The target is an ATP-binding protein of an ABC transporter from Gammaproteobacteria, possibly just one domain of it. The site spans strands, loops and a helix residue, mixing aromatic side chains with acidic ones. The binder is a nanobody, and both chains are numbered sequentially, not by an antibody scheme.

Target sequence: MRFLISPFVGAGKIKFGMTPDQVRLLLGEVFDSFKRTEEYVFPCDYFENLGVFAYYNASGVLEAIEFTEPAVPEFEEMDLLKIHFKDLITYLSDKDKDLEVESDSLTSHVLGIGAYAPDADDNTSLPAESIIVFENGYYD

Starting nanobody: EVQLVESGGGLVQAGESLRLSCAASGSTRSFGFMGWYRQPPGKQREGVAAIIPSDYTLYAESVKGRFAISKANAKNTVYLQMNSLRPEDTAVYYCKVRLRGVVYWGQGTQVTVSS

The two are predicted to dock like this:
Amino acid sequence: MRFLISPFVGAGKIKFGMTPDQVRLLLGEVFDSFKRTEEYVFPCDYFENLGVFAYYNASGVLEAIEFTEPAVPEFEEMDLLKIHFKDLITYLSDKDKDLEVESDSLTSHVLGIGAYAPDADDNTSLPAESIIVFENGYYD
Amino acid sequence: EVQLVESGGGLVQAGESLRLSCAASGSTRSFGFMGWYRQPPGKQREGVAAIIPSDYTLYAESVKGRFAISKANAKNTVYLQMNSLRPEDTAVYYCKVRLRGVVYWGQGTQVTVSS
Repeated sequence: MRFLISPFVGAGKIKFGMTPDQVRLLLGEVFDSFKRTEEYVFPCDYFENLGVFAYYNASGVLEAIEFTEPAVPEFEEMDLLKIHFKDLITYLSDKDKDLEVESDSLTSHVLGIGAYAPDADDNTSLPAESIIVFENGYYD
Repeated sequence: EVQLVESGGGLVQAGESLRLSCAASGSTRSFGFMGWYRQPPGKQREGVAAIIPSDYTLYAESVKGRFAISKANAKNTVYLQMNSLRPEDTAVYYCKVRLRGVVYWGQGTQVTVSS
């Protein structure tokens, strides 16, 4: 499924601020529900067949979306899970001069986009394992 | 080819602990999902705990505070520490991993908690 990223708005039809019922109506009825370990209050829905995690805040509304294969998170017509992690770093660095890059991840607070690449220390020619998009203030 | 080897199941009394392990072989790449599911007698398989791409841990509400998921430094082994076991935790426990959209399941290990 393709998810066109709109920074700080959402991806595809999924918008930050939606309730779990609204997201489930759009993504379908096949999901696993969990709680994130920090503070036990932050619900998560996992749409495994789509490769999507929906993260809800303490008020019960969508604050972040994480994509893995087979999801297709697109930004400016580029599939961010298909390009090599080294090329993703270059691409996002051109758009955010303050891009945070670590050995296994990157985060753009300007674009509300992050990526996780656990094998990057060994091979930056591999794609990222996941792309996360998030609302303003997610990391505050 | 990815293969999963589960261990640590068995018969225990209520209130006791067990530790399950799952070793994945056949890949040098990190898994984007490593987790445990269980199937209680006569019920559907349900999620128990997982480690996801950003290294967050996820738990079903029924096991939160009692179970802990962790992974070994080798990246391809996952553990489930099960404390304060109850008869309701009786199930076949399955390891599940996901690599680039492909799901792999373990054979399952029986956990039986007697009152």

All structures and outcomes here are computed, not measured. Each trial is compared with the baseline, the best design so far.

What happens with Y56F in the binder's CDR2? Predicted affinity is essentially unchanged. Tyrosine and phenylalanine both just graze target Tyr138, so the hydroxyl seems to contribute little. Tyr56 stays.

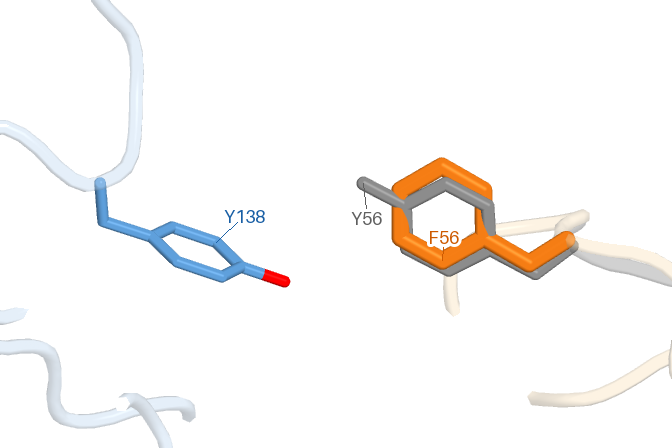
Y56F beside target Tyr138, with the old side chain gray, the new one orange and target residues blue. Dashes in these pictures mark polar contacts in a single prediction; only those that persist from model to model count as bonds in the text.

How does S30L in CDR1 fare? It gives a predicted loss. Ser30 rests against target Pro118 and hydrogen-bonds to Asp119 through both backbone and side chain, whereas leucine keeps no stable contact. Binder Phe31 moves against Pro118 and Glu129, but binder Arg100 loses its salt bridges. The bulkier, nonpolar residue probably displaces the loop, and serine is retained.

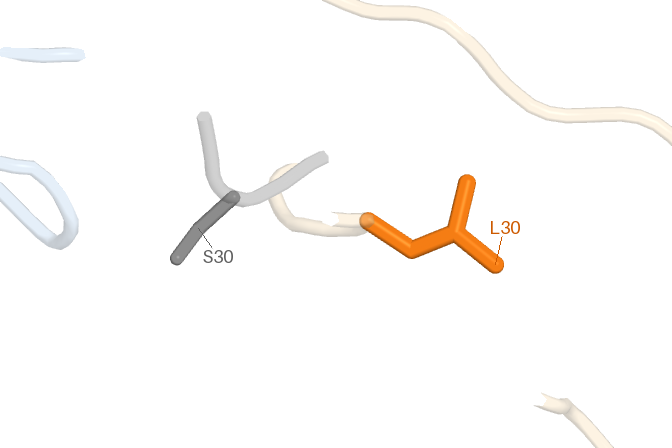
S30L, with the old binder laid onto the new pose and no target residue near enough to draw.

What does L58E do in CDR2? It causes a large predicted loss. Leu58 nestles among target Phe34, Arg36 and Cys44; with glutamate, the binder cannot be placed reliably. Even with an arginine nearby, burying a charge here is probably costly. Leucine remains.

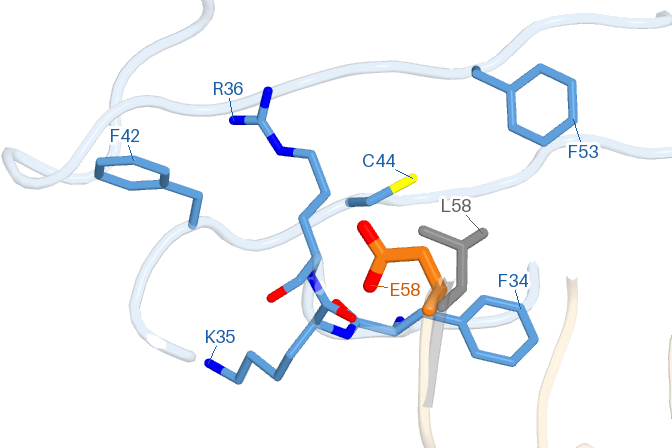
L58E laid onto the earlier pose, with target residues including Phe34, Arg36 and Cys44.

What follows from F31Y in CDR1? The calculation is about neutral. Neither ring holds a lasting contact with the target, so the added hydroxyl has no evident partner. The baseline stands.

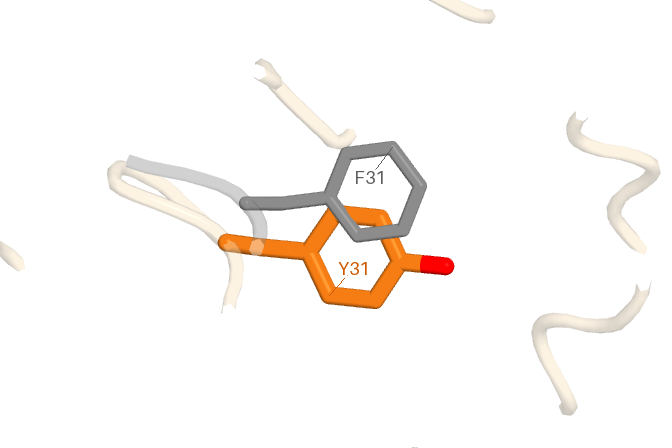
F31Y, with no target residue close enough to show.

What is the effect of R100A in CDR3? Predicted affinity is lower. Arg100 forms salt bridges with target Glu69 and Glu129 and hydrogen-bonds to the backbone of Leu81 and Ala128. Alanine can do none of this, which may explain why the modelled complex becomes uncertain. Arginine stays.

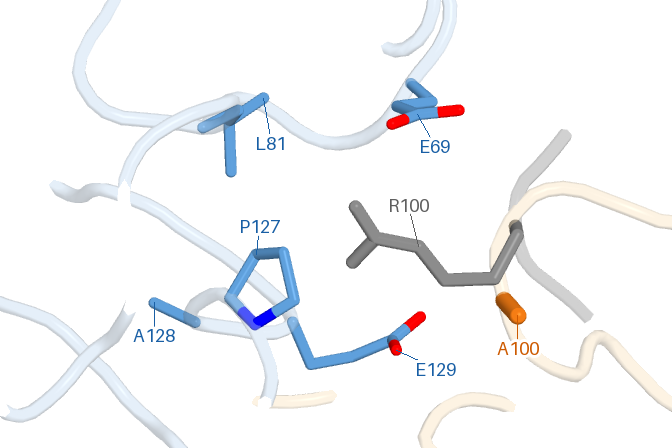
R100A with target Glu69, Leu81, Ala128 and Glu129.

How does glycine do at position 30, in S30G? It is disfavored by the calculation. The backbone hydrogen bond to target Asp119 survives, but the side-chain bond and the contact with Pro118 disappear. Since leucine also loses, the position seems to suit a small side chain with a hydroxyl, and Ser30 is kept.

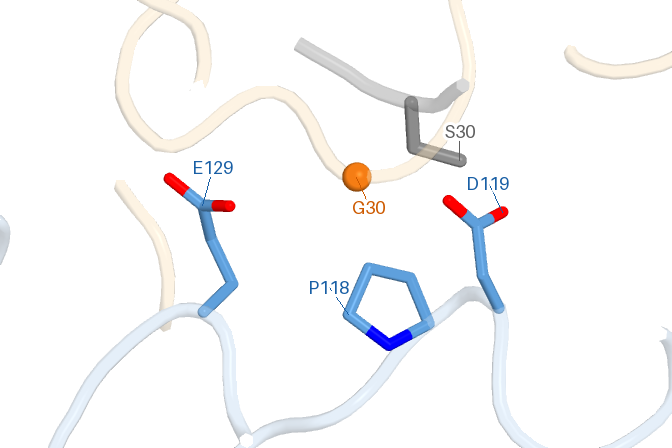
S30G near target Pro118, Asp119 and Glu129.

What comes of F33H in CDR1? Predicted affinity is much lower. Phe33 lies against target Tyr46 and Phe53, while the histidine variant has no dependable binding geometry. A smaller, more polar ring is probably a poor match for this aromatic patch, so phenylalanine stays.

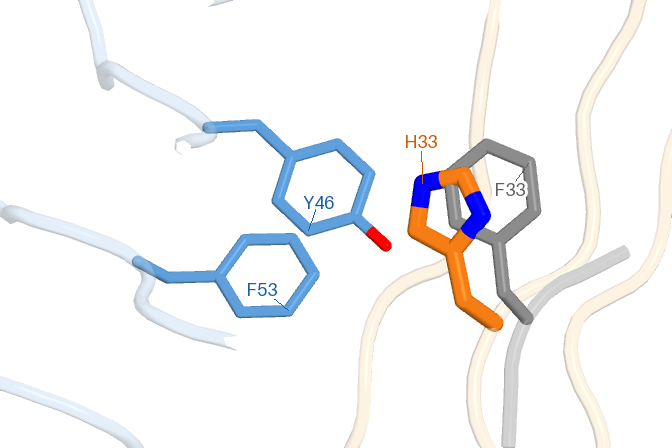
F33H with target Tyr46 and Phe53.

What does G101R do in CDR3? It brings a predicted gain. Glycine only brushes target Glu69, whereas arginine lies along it and forms a salt bridge. Added contact and complementary charge may both help. G101R enters the baseline.

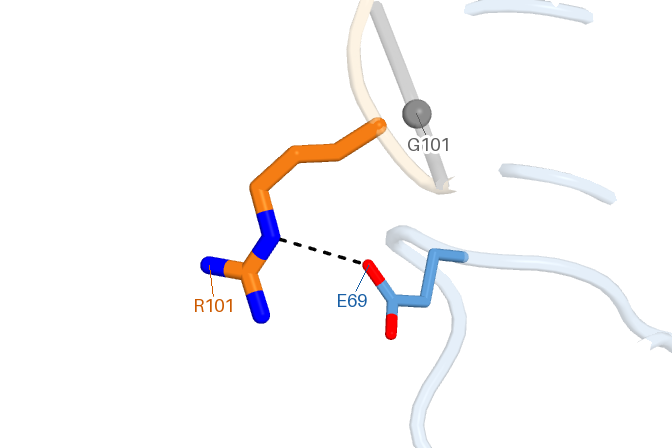
G101R beside target Glu69.

How does R98V in CDR3 turn out? The calculation strongly disfavors it. Arg98 makes a salt bridge with target Glu48 and a hydrogen bond to the backbone of Glu69. Short, nonpolar valine can supply neither, and no trustworthy complex emerges. The mutation is dropped.

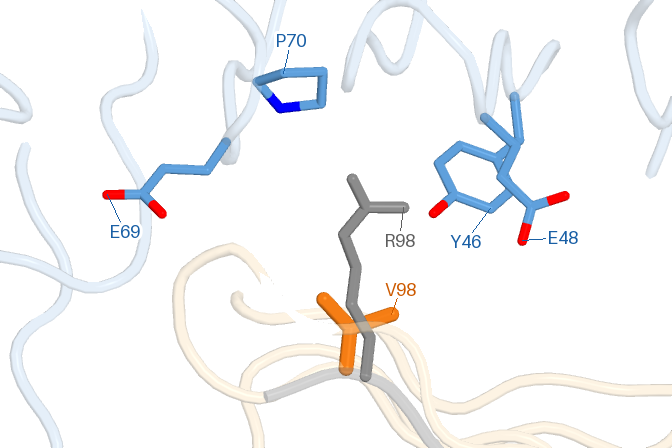
R98V with target Tyr46, Glu48, Glu69 and Pro70.

And R98M, at the same position? This too is a large predicted loss. Methionine restores much of arginine's length, yet the binder's placement is again unresolved. Together, the two variants suggest that the charged, hydrogen-bonding tip is what matters beside target Glu48. Arg98 remains.

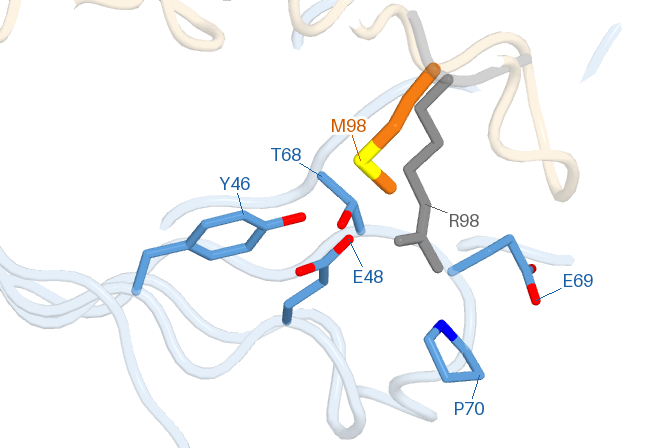
R98M with target residues including Glu48, Thr68 and Glu69.

What happens with V103S in CDR3? It is favored by the calculation. Valine hardly reaches target Glu48, but serine donates a hydrogen bond to it, a plausible source of the improvement. Elsewhere, target Glu66 trades a hydrogen bond from binder Ser54 for contact with Pro53. Ser103 is carried forward.

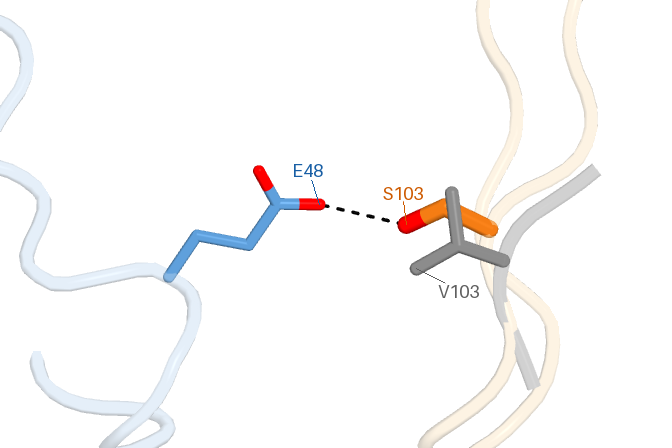
V103S beside target Glu48.

How does D55S in CDR2 compare? Predicted affinity falls. Asp55 only skims target Tyr116, and serine is similarly marginal near Tyr116 and Glu38. The visible change is among its neighbors: binder Pro53 shifts from target Glu66 to Glu129, and Ser54 hydrogen-bonds to Glu66. Aspartate is retained.

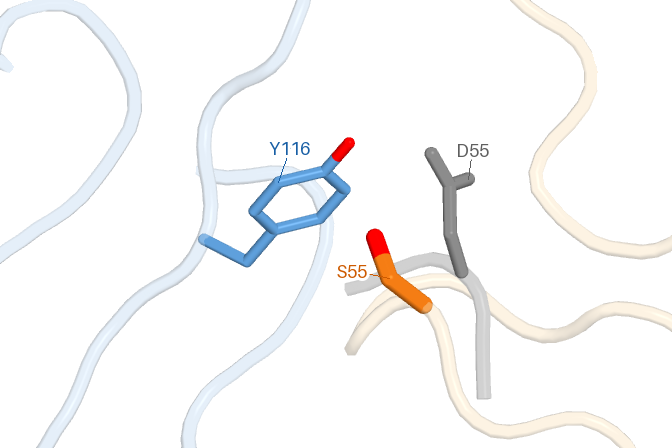
D55S near target Tyr116.

What about D55L? The result is another predicted loss. Leucine finds no lasting partner, and binder Pro53 again moves toward target Glu129, this time leaving both Glu66 and Phe53. Since polar and nonpolar replacements cause a similar shift, Asp55 may help shape the loop. The baseline is unchanged.

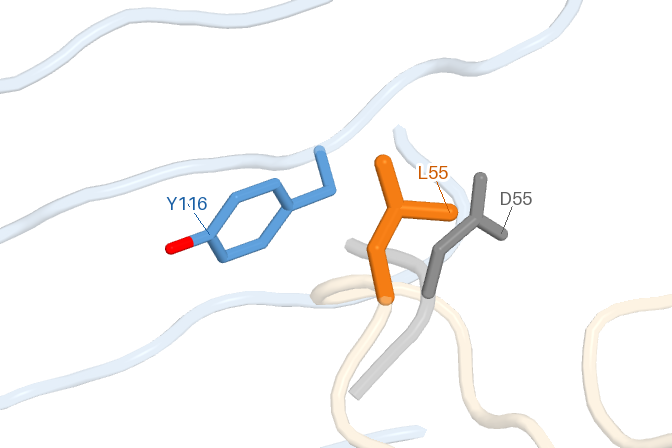
D55L near target Tyr116.

What does G32S do in CDR1? Predicted affinity is higher. Glycine makes only glancing contact with target Glu129, while serine settles against it, perhaps filling a small gap. The gain comes even though binder Arg29 loses its contacts with Asp119 and Leu126, and Arg98 gives up its bond to the Glu69 backbone. G32S joins the baseline.

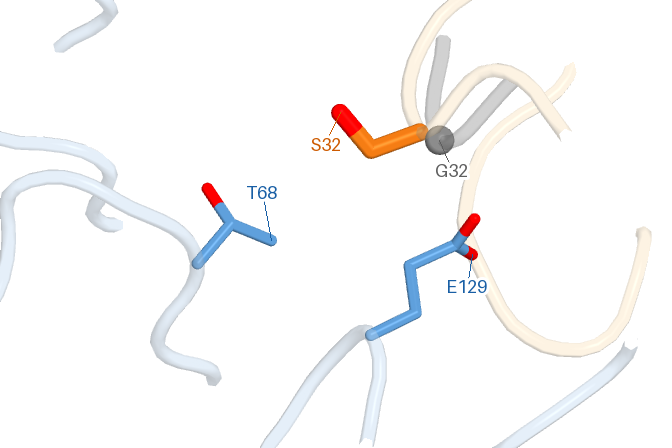
G32S with target Thr68 and Glu129.

What is the outcome of P53T in CDR2? It is a large predicted loss. Pro53 fits among target Phe53, Glu66, Tyr116 and Ser130. Threonine abandons all four for Glu129, which loses its contact with binder Ser32. Proline's compact, rigid ring probably both fills this hollow and sets the loop's shape, and it stays.

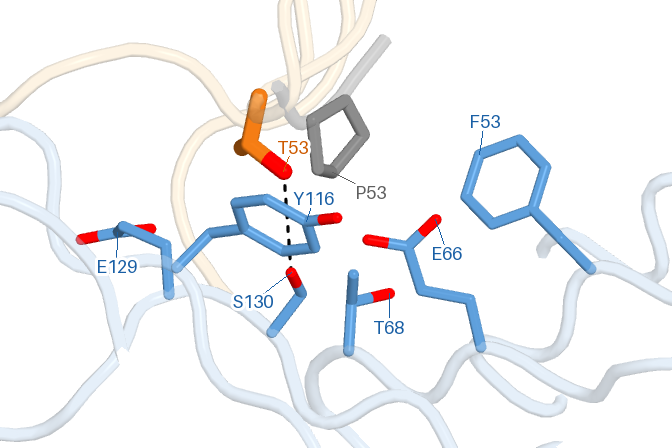
P53T with target residues including Phe53, Glu66, Tyr116, Glu129 and Ser130.

How does F31R/Y59W, spanning CDR1 and CDR2, fare? The pair is strongly disfavored by the calculation. Position 31 remains at the fringe of target Glu129, and Trp59 keeps tyrosine's backbone hydrogen bond with Lys35 and its contact with Thr37. These contacts do not explain the loss, and neither mutation can be singled out. Both are discarded.

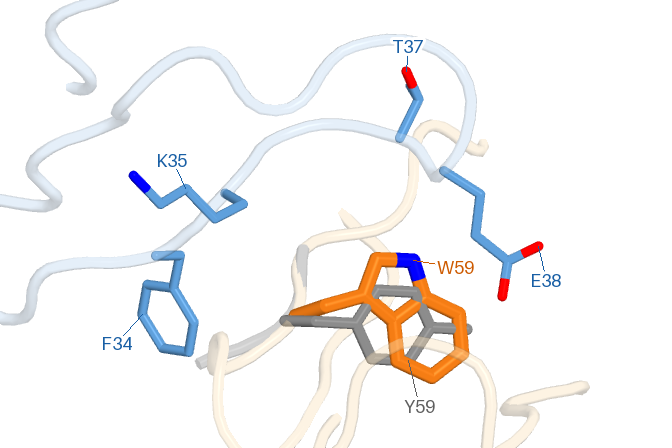
Y59W with target Phe34, Lys35, Thr37 and Glu38.

What comes of Y56I/R101T, in CDR2 and CDR3? Together they give a predicted gain. Tyr56 by now only grazes target Glu38, whereas isoleucine leans on Arg36. Thr101 preserves the contacts with target Glu69 and Pro70 that Arg101 makes in this baseline, where it no longer shows a salt bridge, so positive charge seems dispensable here. Binder Lys64 also regains a hydrogen bond to the backbone of target Tyr40. The credit cannot be divided between the mutations, and both are kept.

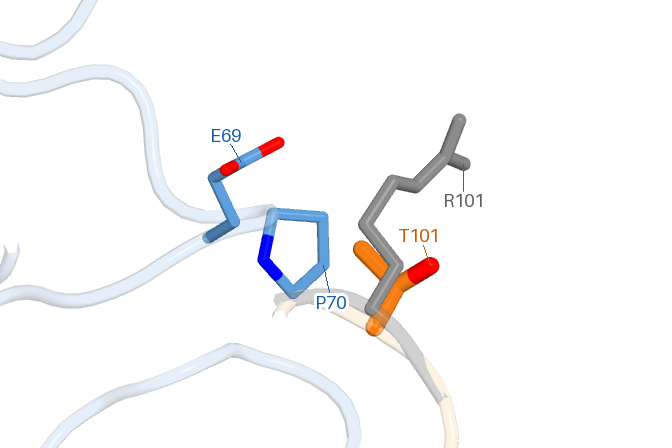
R101T with target Glu69 and Pro70.

The best design overall is G32S/Y56I/G101T/V103S relative to the start. Its predicted affinity is much higher, and its interface is modelled with confidence.

Final nanobody: EVQLVESGGGLVQAGESLRLSCAASGSTRSFSFMGWYRQPPGKQREGVAAIIPSDITLYAESVKGRFAISKANAKNTVYLQMNSLRPEDTAVYYCKVRLRTVSYWGQGTQVTVSS

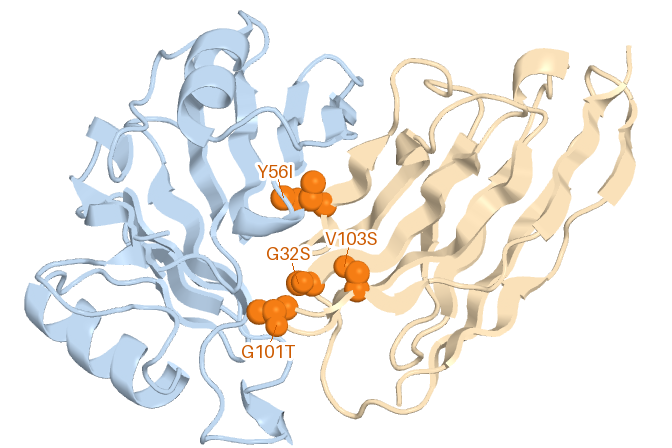
The final complex, with the target pale blue, the binder pale orange and side chains that differ from the start as orange spheres.

For this target, the predictions favor a nonpolar core: binder Phe33 against target Tyr46, Pro53 in the hollow by Phe53 and Tyr116, and Leu58 among Phe34, Arg36 and Cys44. Binder Ile52 extends that core, while Thr57 and Tyr59 pair their backbones with target Thr37 and Lys35, though these roles are not tested in isolation.

On the acidic side, the predictions favor arginines at binder positions 98 and 100, facing target Glu48 and Glu69. Small serines suit position 30 by Asp119, position 32 by Glu129 and position 103 by Glu48. Position 101 appears to benefit from a side chain that reaches Glu69, and threonine there is favored together with isoleucine at 56.

The calculation argues against putting more polar or charged residues into the core, removing either key arginine, placing leucine or glycine at 30, or combining Arg31 with Trp59. It also favors keeping Asp55, a residue that seems to matter despite having almost no contact with the target.